Minibinder mutants against a Bacteroidales thioesterase-like protein

The target was the fluoroacetyl-CoA-specific thioesterase-like domain-containing protein from Bacteroidales.

Target sequence: METGLTYTSTVVVSKENVAATMGSGDLNVFATPAMVALMENAAMSAVADELPEGSTTVGAMMNTTHIKPSAVGDTVSATAVLKEVEGRKLTFEVRAQDSKGVIGEGTHVRYIVDKEKFMSKLS

Starting binder sequence: SVSAEFVYIYDENGIPVHRGWVPASDEDEEAVQKMSDDELVDFLAEMEREMARIEEELRRAAQ

In silico complex, binder last:
């Protein structure tokens, strides 16, 4: 698995993913948890085709800013770039932007695991 | 055993909206890297359960 793998995930800001609806604020703007989820989706998608069969990645850490509101109807994209591979540990640079520019950026860590084994341990 | 530090992202209302962990030291990171696949799965599942418990406690305390 090579560093530099990348993916961009996109979502439209809607009443379903604003802070007021997700309970993370009282404004009809793109919610922080929605941005974090989009960043995670980008990171897991960036490496998905390079994983061993039956493997997945699970998030360990996200450290990101969210510095600008995005209005309903805007398009938000999150790009993840694989920066470091340490065995099963994957480190990504993540960045989200809307039509006006960057709205957040940071670092995200995921671990490669066997999907069925991990799910069986959660119960 | 491996020691981890838990990290959270909070919204403007102090509600945790994301949770995660990092190894507490370089020695703890090495220990994670040396785990077998089964040990890693057990460890990550334990971290997920612990983070969920802590997050619920923090959510209640913020109200």
């Amino acid at each position: 698995m090579e560093t530099g793998l990348t993916y961009t995930s996109t979502v439209v800001v809607s009443k379903e993913n604003v802070a007021a609806t997700m309970g993370s604020g009282d404004l009809n703007v793109f919610a922080t948890p929605a941005m974090v989820a989009l960043m995670e989706n980008a990171a897991m998608s960036a490496v998905a085709d390079e994983l061993p069969e039956g493997s997945t990645t699970v998030g360990a850490m996200m450290n990101t800013t969210h510095i600008k509101p995005s209005a309903v109807g805007d398009t938000v994209s999150a790009t993840a770039v694989l920066k470091e591979v340490e065995g099963r540990k994957l480190t990504f640079e993540v960045r989200a932007q809307d039509s006006k520019g960057v709205i957040g950026e940071g670092t995200h860590v995921r671990y490669i695991v066997d999907k069925e084994k991990f799910m069986s341990k959660l119960s | 055993s491996v020691s981890a530090e838990f990290v959270y992202i909070y919204d403007e209302n102090g509600i945790p909206v994301h949770r995660g962990w990092v190894p507490a030291s370089d020695e703890d990171e090495e220990a994670v890297q040396k785990m077998s696949d089964d040990e890693l799965v057990d460890f990550l599942a334990e971290m997920e359960r612990e983070m969920a418990r802590i997050e619920e406690e923090l959510r209640r305390a913020a109200q």

All structures, and the effect of every mutation, were computed predictions rather than measurements.

1. The mutation p.Gly20Met replaced a glycine in the binder's second strand that only grazed target Ala60 and Met61. Predicted binding worsened greatly, and the starting design remained the running best. The mutant could not be placed reliably on the target, perhaps because methionine was too large to fit against the target strand.

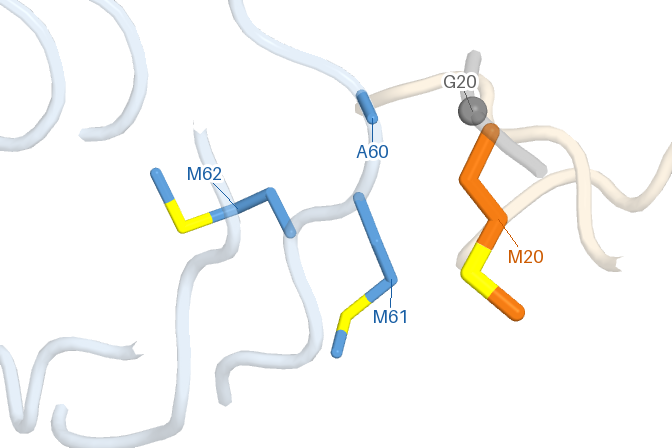
Close-up of p.Gly20Met, with the old side chain gray, the new one orange, and target Ala60, Met61 and Met62 blue. Each close-up shows one of several predicted models, with close polar atoms joined by dashes; the text follows the consensus of the predictions, so the two can differ.

2. In a binder loop, p.Glu12Thr changed a residue that lightly brushed target Ser24 and Gly25. When it was tried, modelled binding held about steady, and it was not kept. Thr12 grazed target His66, and the binder gained contact with target Thr32 but lost others at target Ser24 and Arg88. Neither side chain seemed to contribute much.

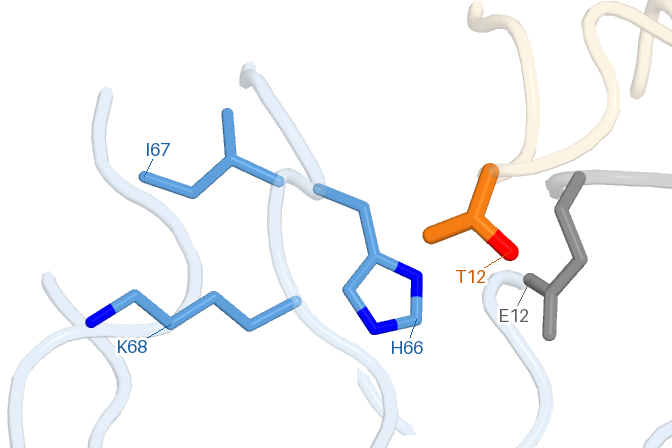
The p.Glu12Thr site with target His66, Ile67 and Lys68, the old binder laid onto the new pose.

3. In the binder's second helix, p.Val41Gln replaced a valine lying against target Val113, Lys117, Phe118 and Lys121. The change left predicted affinity about level and was dropped. Gln41 lost target Phe118 but hydrogen-bonded to the backbone of target Asp114, while binder Asp38 gained a salt bridge to target Lys121. Polar gains may have offset lost packing.

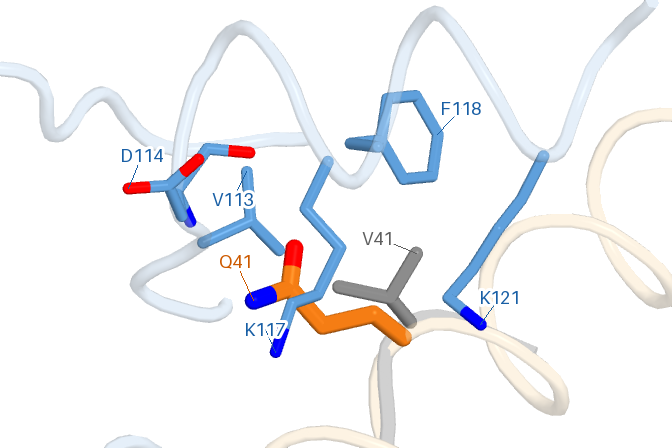
The p.Val41Gln site with target Val113, Asp114, Lys117, Phe118 and Lys121.

4. The mutation p.Gly20Val returned to the glycine beside target Ala60 and Met61. Once valine was in place, the binder was predicted to bind far more loosely, and the running best stood. No dependable bound arrangement emerged. Valine branches close to the backbone and may have crowded the adjoining strands.

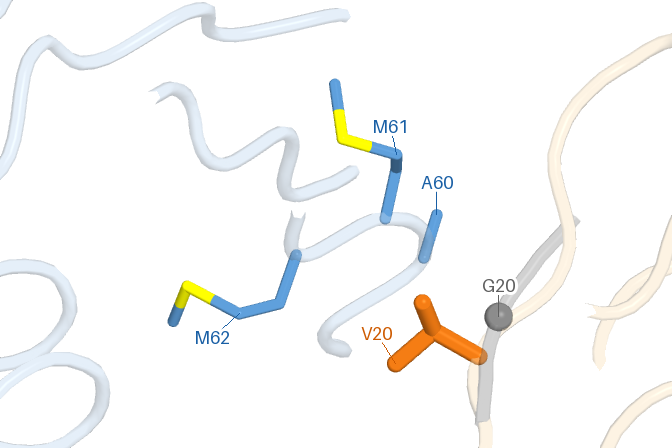
The p.Gly20Val site with target Ala60, Met61 and Met62.

5. The mutant p.His18Glu/p.Asp37Phe altered a strand histidine resting on target Val36 and Met62, and a helix aspartate salt-bridged to target Arg88. Its predicted grip loosened sharply, and it was discarded. The complex was too uncertain to read. A charge on a nonpolar patch, the loss of the salt bridge, or both could have been responsible.

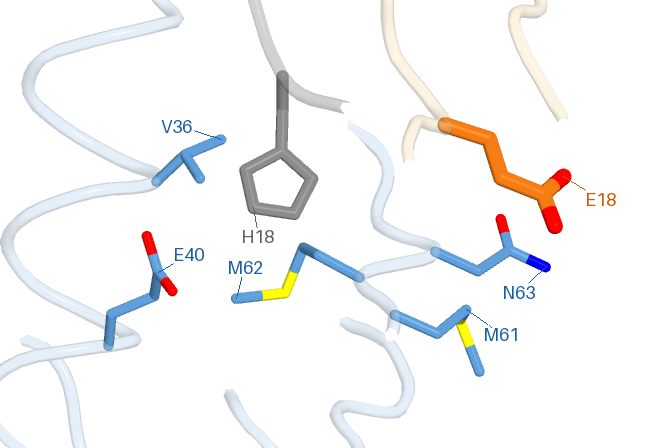
The p.His18Glu site with target Val36, Glu40, Met61, Met62 and Asn63, the mutant laid onto the earlier design's pose.

6. In p.Gly20Val/p.Trp21Phe, the glycine beside target Ala60 and Met61 changed along with a tryptophan that touched target Ala60 and Tyr111 and shared a backbone hydrogen bond with the former. Judged against the running best, the pair greatly diminished predicted binding and was dropped. No reliable placement was found. Valine alone had done likewise, so the effect of phenylalanine remained unknown.

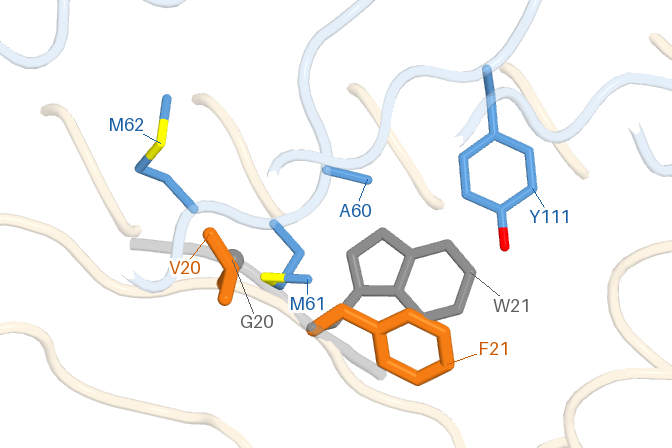
The p.Gly20Val/p.Trp21Phe sites with target Ala60, Met61, Met62 and Tyr111.

7. The mutant p.Val7Tyr/p.Leu44Trp enlarged a first-strand valine that skimmed target Met61 and a second-helix leucine seated on target Tyr111 and Phe118. Computed binding worsened greatly, and neither mutation was kept. The binder's position became uncertain. Either aromatic ring might have been too bulky for its site.

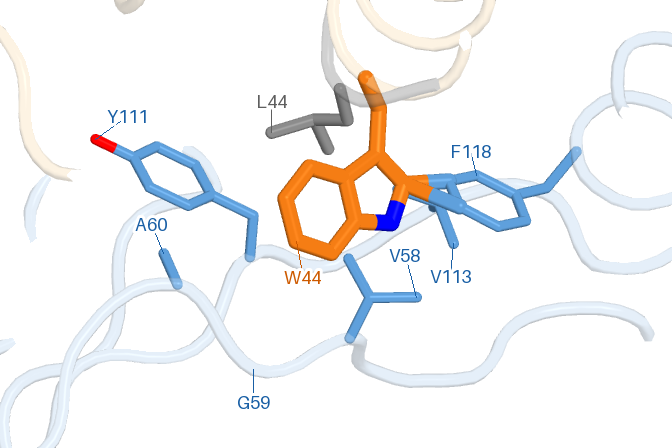
The p.Leu44Trp site with target Val58, Gly59, Ala60, Tyr111, Val113 and Phe118.

8. In the second strand, p.Arg19Phe/p.Trp21Met replaced an arginine that grazed target Ala60 and the tryptophan lying on target Ala60 and Tyr111. When the pair was tried, modelled binding dropped steeply, and the running best stood. No trustworthy complex emerged. Losing the broad tryptophan ring was a plausible cause, though the new phenylalanine could not be excluded.

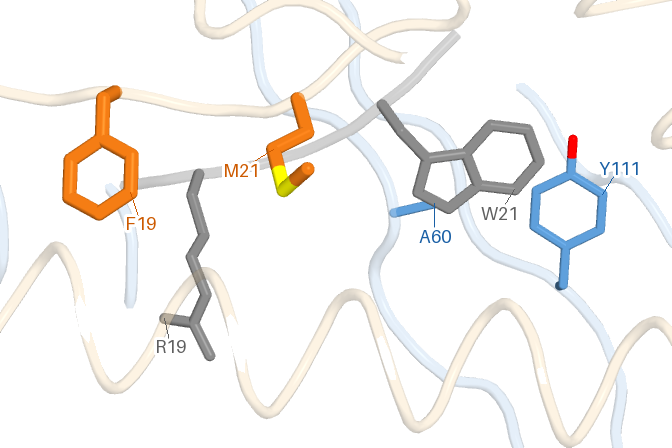
The p.Arg19Phe/p.Trp21Met sites with target Ala60 and Tyr111.

9. The mutant p.Val22Lys/p.Gln33Leu changed a strand valine packed against target Met61 and a first-helix glutamine whose backbone hydrogen-bonded to target Arg88. Through these changes predicted affinity rose, and the mutant became the running best. Lys22 only brushed target Met61, whereas Leu33 settled against target Lys89. Elsewhere the binder gained contact with target Thr32 and lost others at target Ser24 and Arg88. Leucine may have suited the target lysine's hydrocarbon stem, but neither mutation was tested alone.

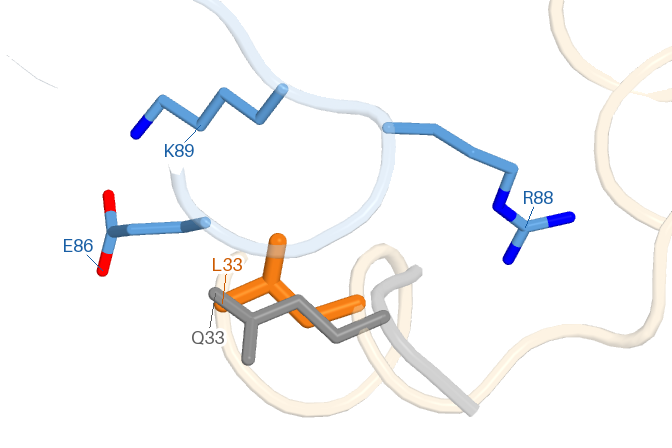
The p.Gln33Leu site with target Glu86, Arg88 and Lys89.

10. In the second helix, p.Ala45Asp replaced an alanine tucked against target Lys121. With aspartate in place, the binder was expected to bind more loosely, and the change was dropped. Asp45 merely grazed target Lys121 and Leu122, forming no salt bridge. Binder Val41, Leu44 and Glu48 lost their respective contacts with target Val113, Tyr111 and Leu122, suggesting that the larger, charged side chain disturbed the helix's seating.

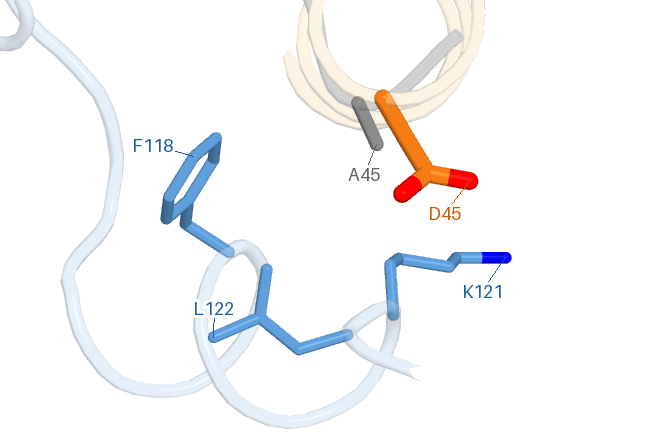
The p.Ala45Asp site with target Phe118, Lys121 and Leu122.

11. The mutant p.Leu33Met/p.Leu44Arg replaced two leucines, the first against target Lys89 and the second against target Val58, Tyr111 and Phe118. Its modelled grip loosened greatly, and it was discarded. No credible bound position was found. Burying arginine's charge in a hydrophobic patch seemed the likelier cause, although the mutations were not separated.

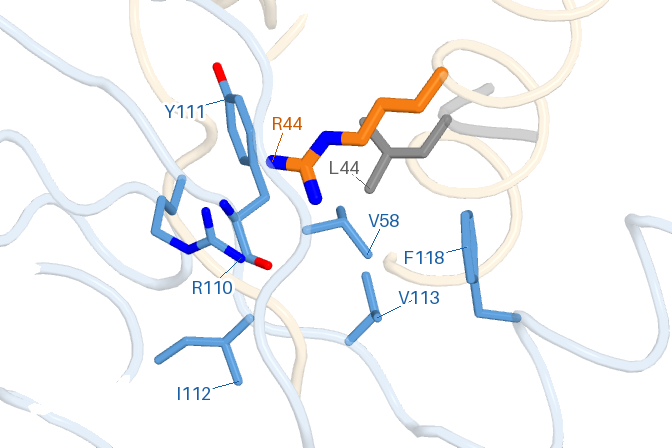
The p.Leu44Arg site with target Val58, Arg110, Tyr111, Ile112, Val113 and Phe118, the mutant laid onto the earlier design's pose.

12. The mutation p.Val41Ala trimmed the valine touching target Val113, Lys117, Phe118 and Lys121. Judged against the running best, it conferred little change in predicted binding and was not kept. Ala41 retained only target Lys117, but binder Leu44 reached target Val113 and binder Asp38 formed a salt bridge with target Lys121. These neighbours may have compensated.

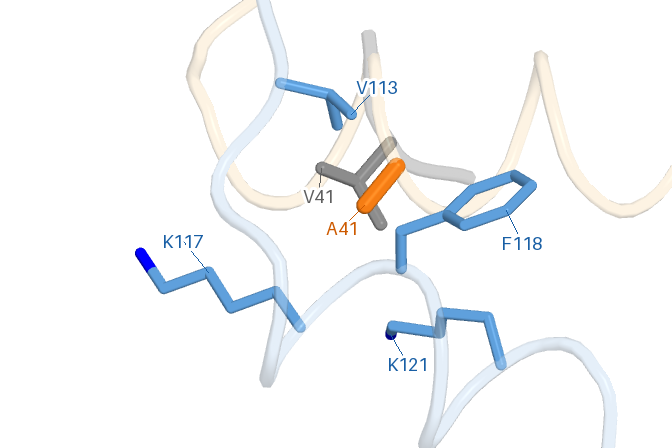
The p.Val41Ala site with target Val113, Lys117, Phe118 and Lys121.

13. The mutant p.Asn13Gln/p.Glu29Tyr altered a loop asparagine that skimmed target Ser24 and Gly25, and a first-helix glutamate salt-bridged to target Lys89 near the like-charged target Glu86. Predicted binding worsened, and the running best stood. Gln13 hydrogen-bonded to target Asp26, while Tyr29 lay against target Lys89 without pairing charges. The lost salt bridge may have outweighed the gains, though either mutation could have contributed.

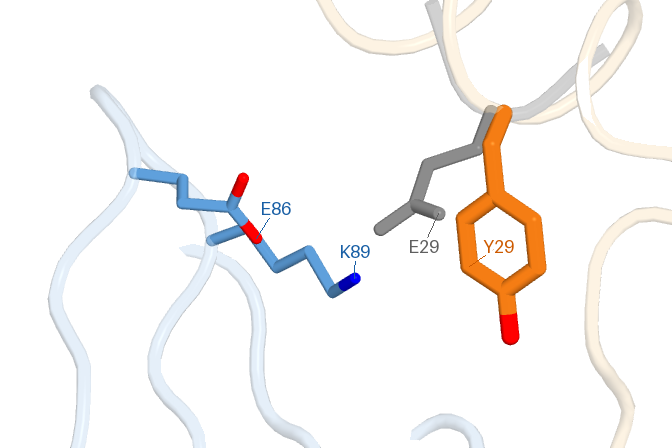
The p.Glu29Tyr site with target Glu86 and Lys89.

14. The mutant p.Ala4Val/p.Glu29Asp changed a first-strand alanine with no lasting target contact and shortened the glutamate paired with target Lys89. When it was tried, modelled binding rose, and both mutations joined the running best. Val4 likewise made no lasting contact, and Asp29 kept the salt bridge while staying near target Glu86. The contacts did not explain the gain.

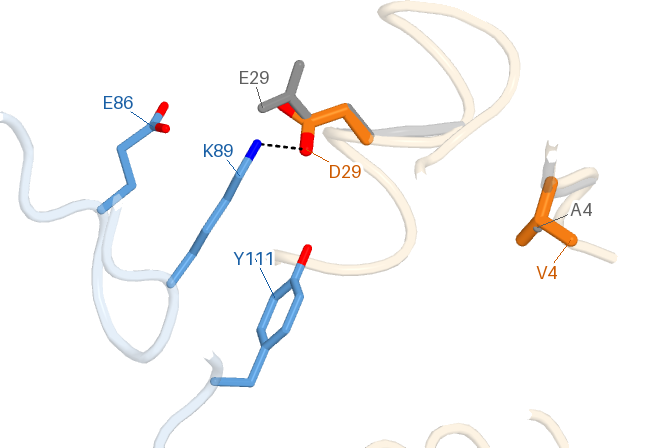
The p.Ala4Val/p.Glu29Asp sites with target Glu86, Lys89 and Tyr111.

15. On this new background, p.Val41Gln again replaced the valine against target Val113, Lys117, Phe118 and Lys121. Through this change predicted affinity held roughly steady, and valine was retained. As before, Gln41 traded target Phe118 for a hydrogen bond to the backbone of target Asp114, and binder Asp38 paired with target Lys121, apparently an even exchange.

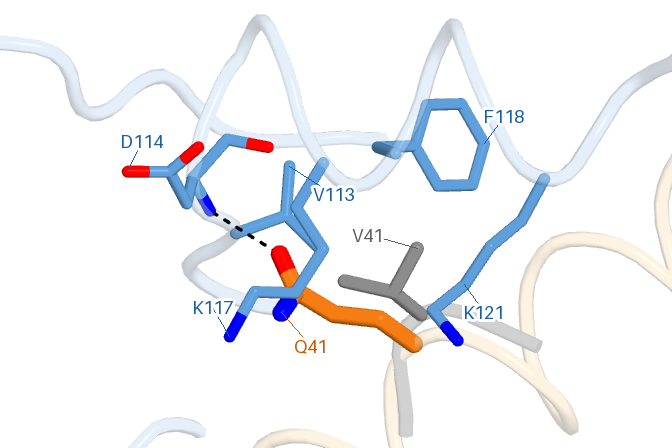
The p.Val41Gln site with target Val113, Asp114, Lys117, Phe118 and Lys121.

16. In the first helix, p.Val32Lys replaced a valine resting on target Tyr111. Once lysine was introduced, the binder was predicted to bind much more loosely, and the mutant was discarded. It had no reliable placement on the target. A long, charged side chain probably fitted poorly where a compact nonpolar one had met the aromatic ring.

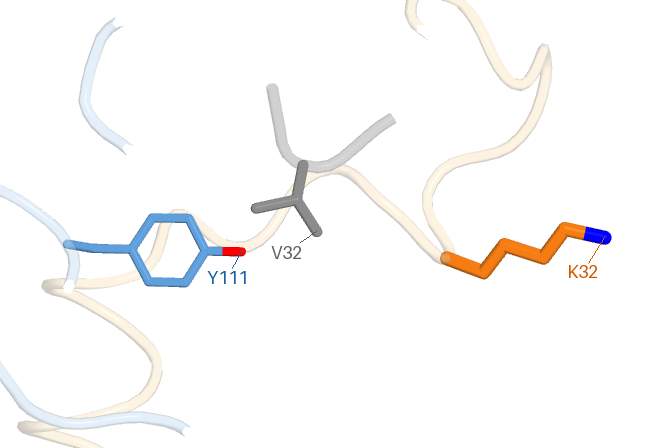
The p.Val32Lys site with target Tyr111, the mutant laid onto the earlier design's pose.

17. The mutant p.Lys22Phe/p.Leu40Val changed the lysine brushing target Met61 and a second-helix leucine touching target Arg88, Tyr111 and Val113. Its computed grip loosened, and it was dropped. Phe22 packed against target Met61, but Val40 reached only target Arg88. Binder Val7 lost target Met61, and binder Ser36 lost its backbone hydrogen bond to target Arg88. The shorter Val40 may have left a gap, though its effect was not isolated.

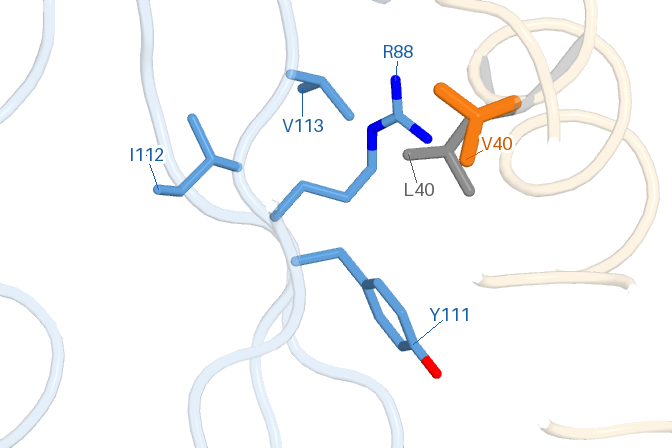
The p.Leu40Val site with target Arg88, Tyr111, Ile112 and Val113.

18. The mutation p.Gly20Ser replaced the strand glycine, which by then grazed only target Ala60. Judged against the running best, it conferred improved predicted binding and was kept. Ser20 lay against target Met61 and hydrogen-bonded to the backbone of target Met62. The backbone bond of binder Trp21 moved from target Ala60 to Met61. Binder Val7 and Lys22 gained packing against target Asn63 and Met61 respectively, while binder Leu33 lost target Glu86. Serine was probably small enough to fit where methionine and valine had not, while also offering a hydroxyl.

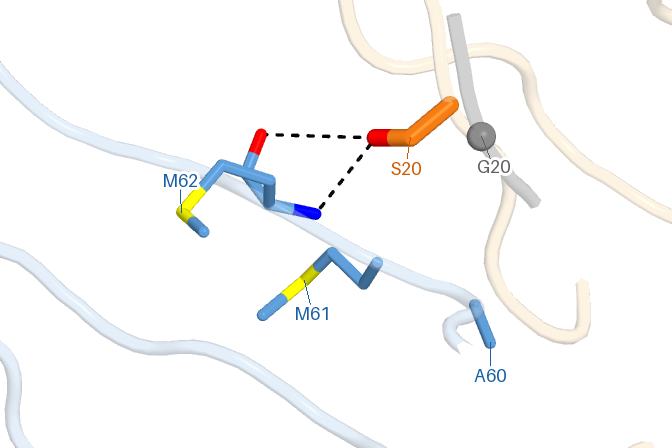
The p.Gly20Ser site with target Ala60, Met61 and Met62.

The best design overall carried p.Ala4Val/p.Gly20Ser/p.Val22Lys/p.Glu29Asp/p.Gln33Leu. It had a confidently modelled interface and was predicted to bind far better than the start.

Final binder sequence: SVSVEFVYIYDENGIPVHRSWKPASDEDDEAVLKMSDDELVDFLAEMEREMARIEEELRRAAQ

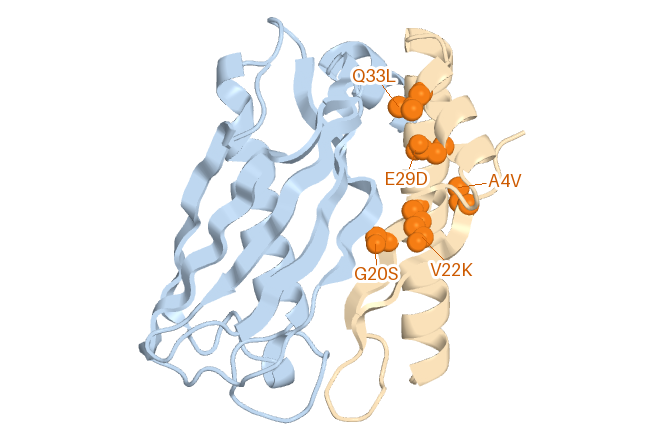
The whole final complex, with the target pale blue, the binder pale orange, and side chains that differ from the start as orange spheres.

Along the target strand from Ala60 to Asn63, the predictions favored a closely paired binder strand, with a small, hydrogen-bonding serine at position 20. Beside it, binder Trp21 covered target Ala60 and Tyr111, and binder His18 met target Val36 and Met62. On the hydrophobic surface formed by target Tyr111, Val113 and Phe118, they favored aliphatic binder residues: Val32, Leu40, Leu44 and a small Ala45. Binder position 41 was more forgiving, accepting valine, alanine or glutamine.

Around this core, the favored design paired binder Asp29, Asp37, Asp38 and Asp42 with target Lys89, Arg88, Lys117 and Lys121 respectively. Binder Leu33 lay along target Lys89, and the binder backbone at positions 33, 35 and 36 hydrogen-bonded to target Arg88. The clearest things to avoid in the binder were methionine or valine at 20, lysine at 32 and aspartate at 45. The predictions also disfavored the tested replacements of binder His18, Trp21, Asp37, Leu40 and Leu44, and loss of the acid at 29, though that evidence came only from double mutants.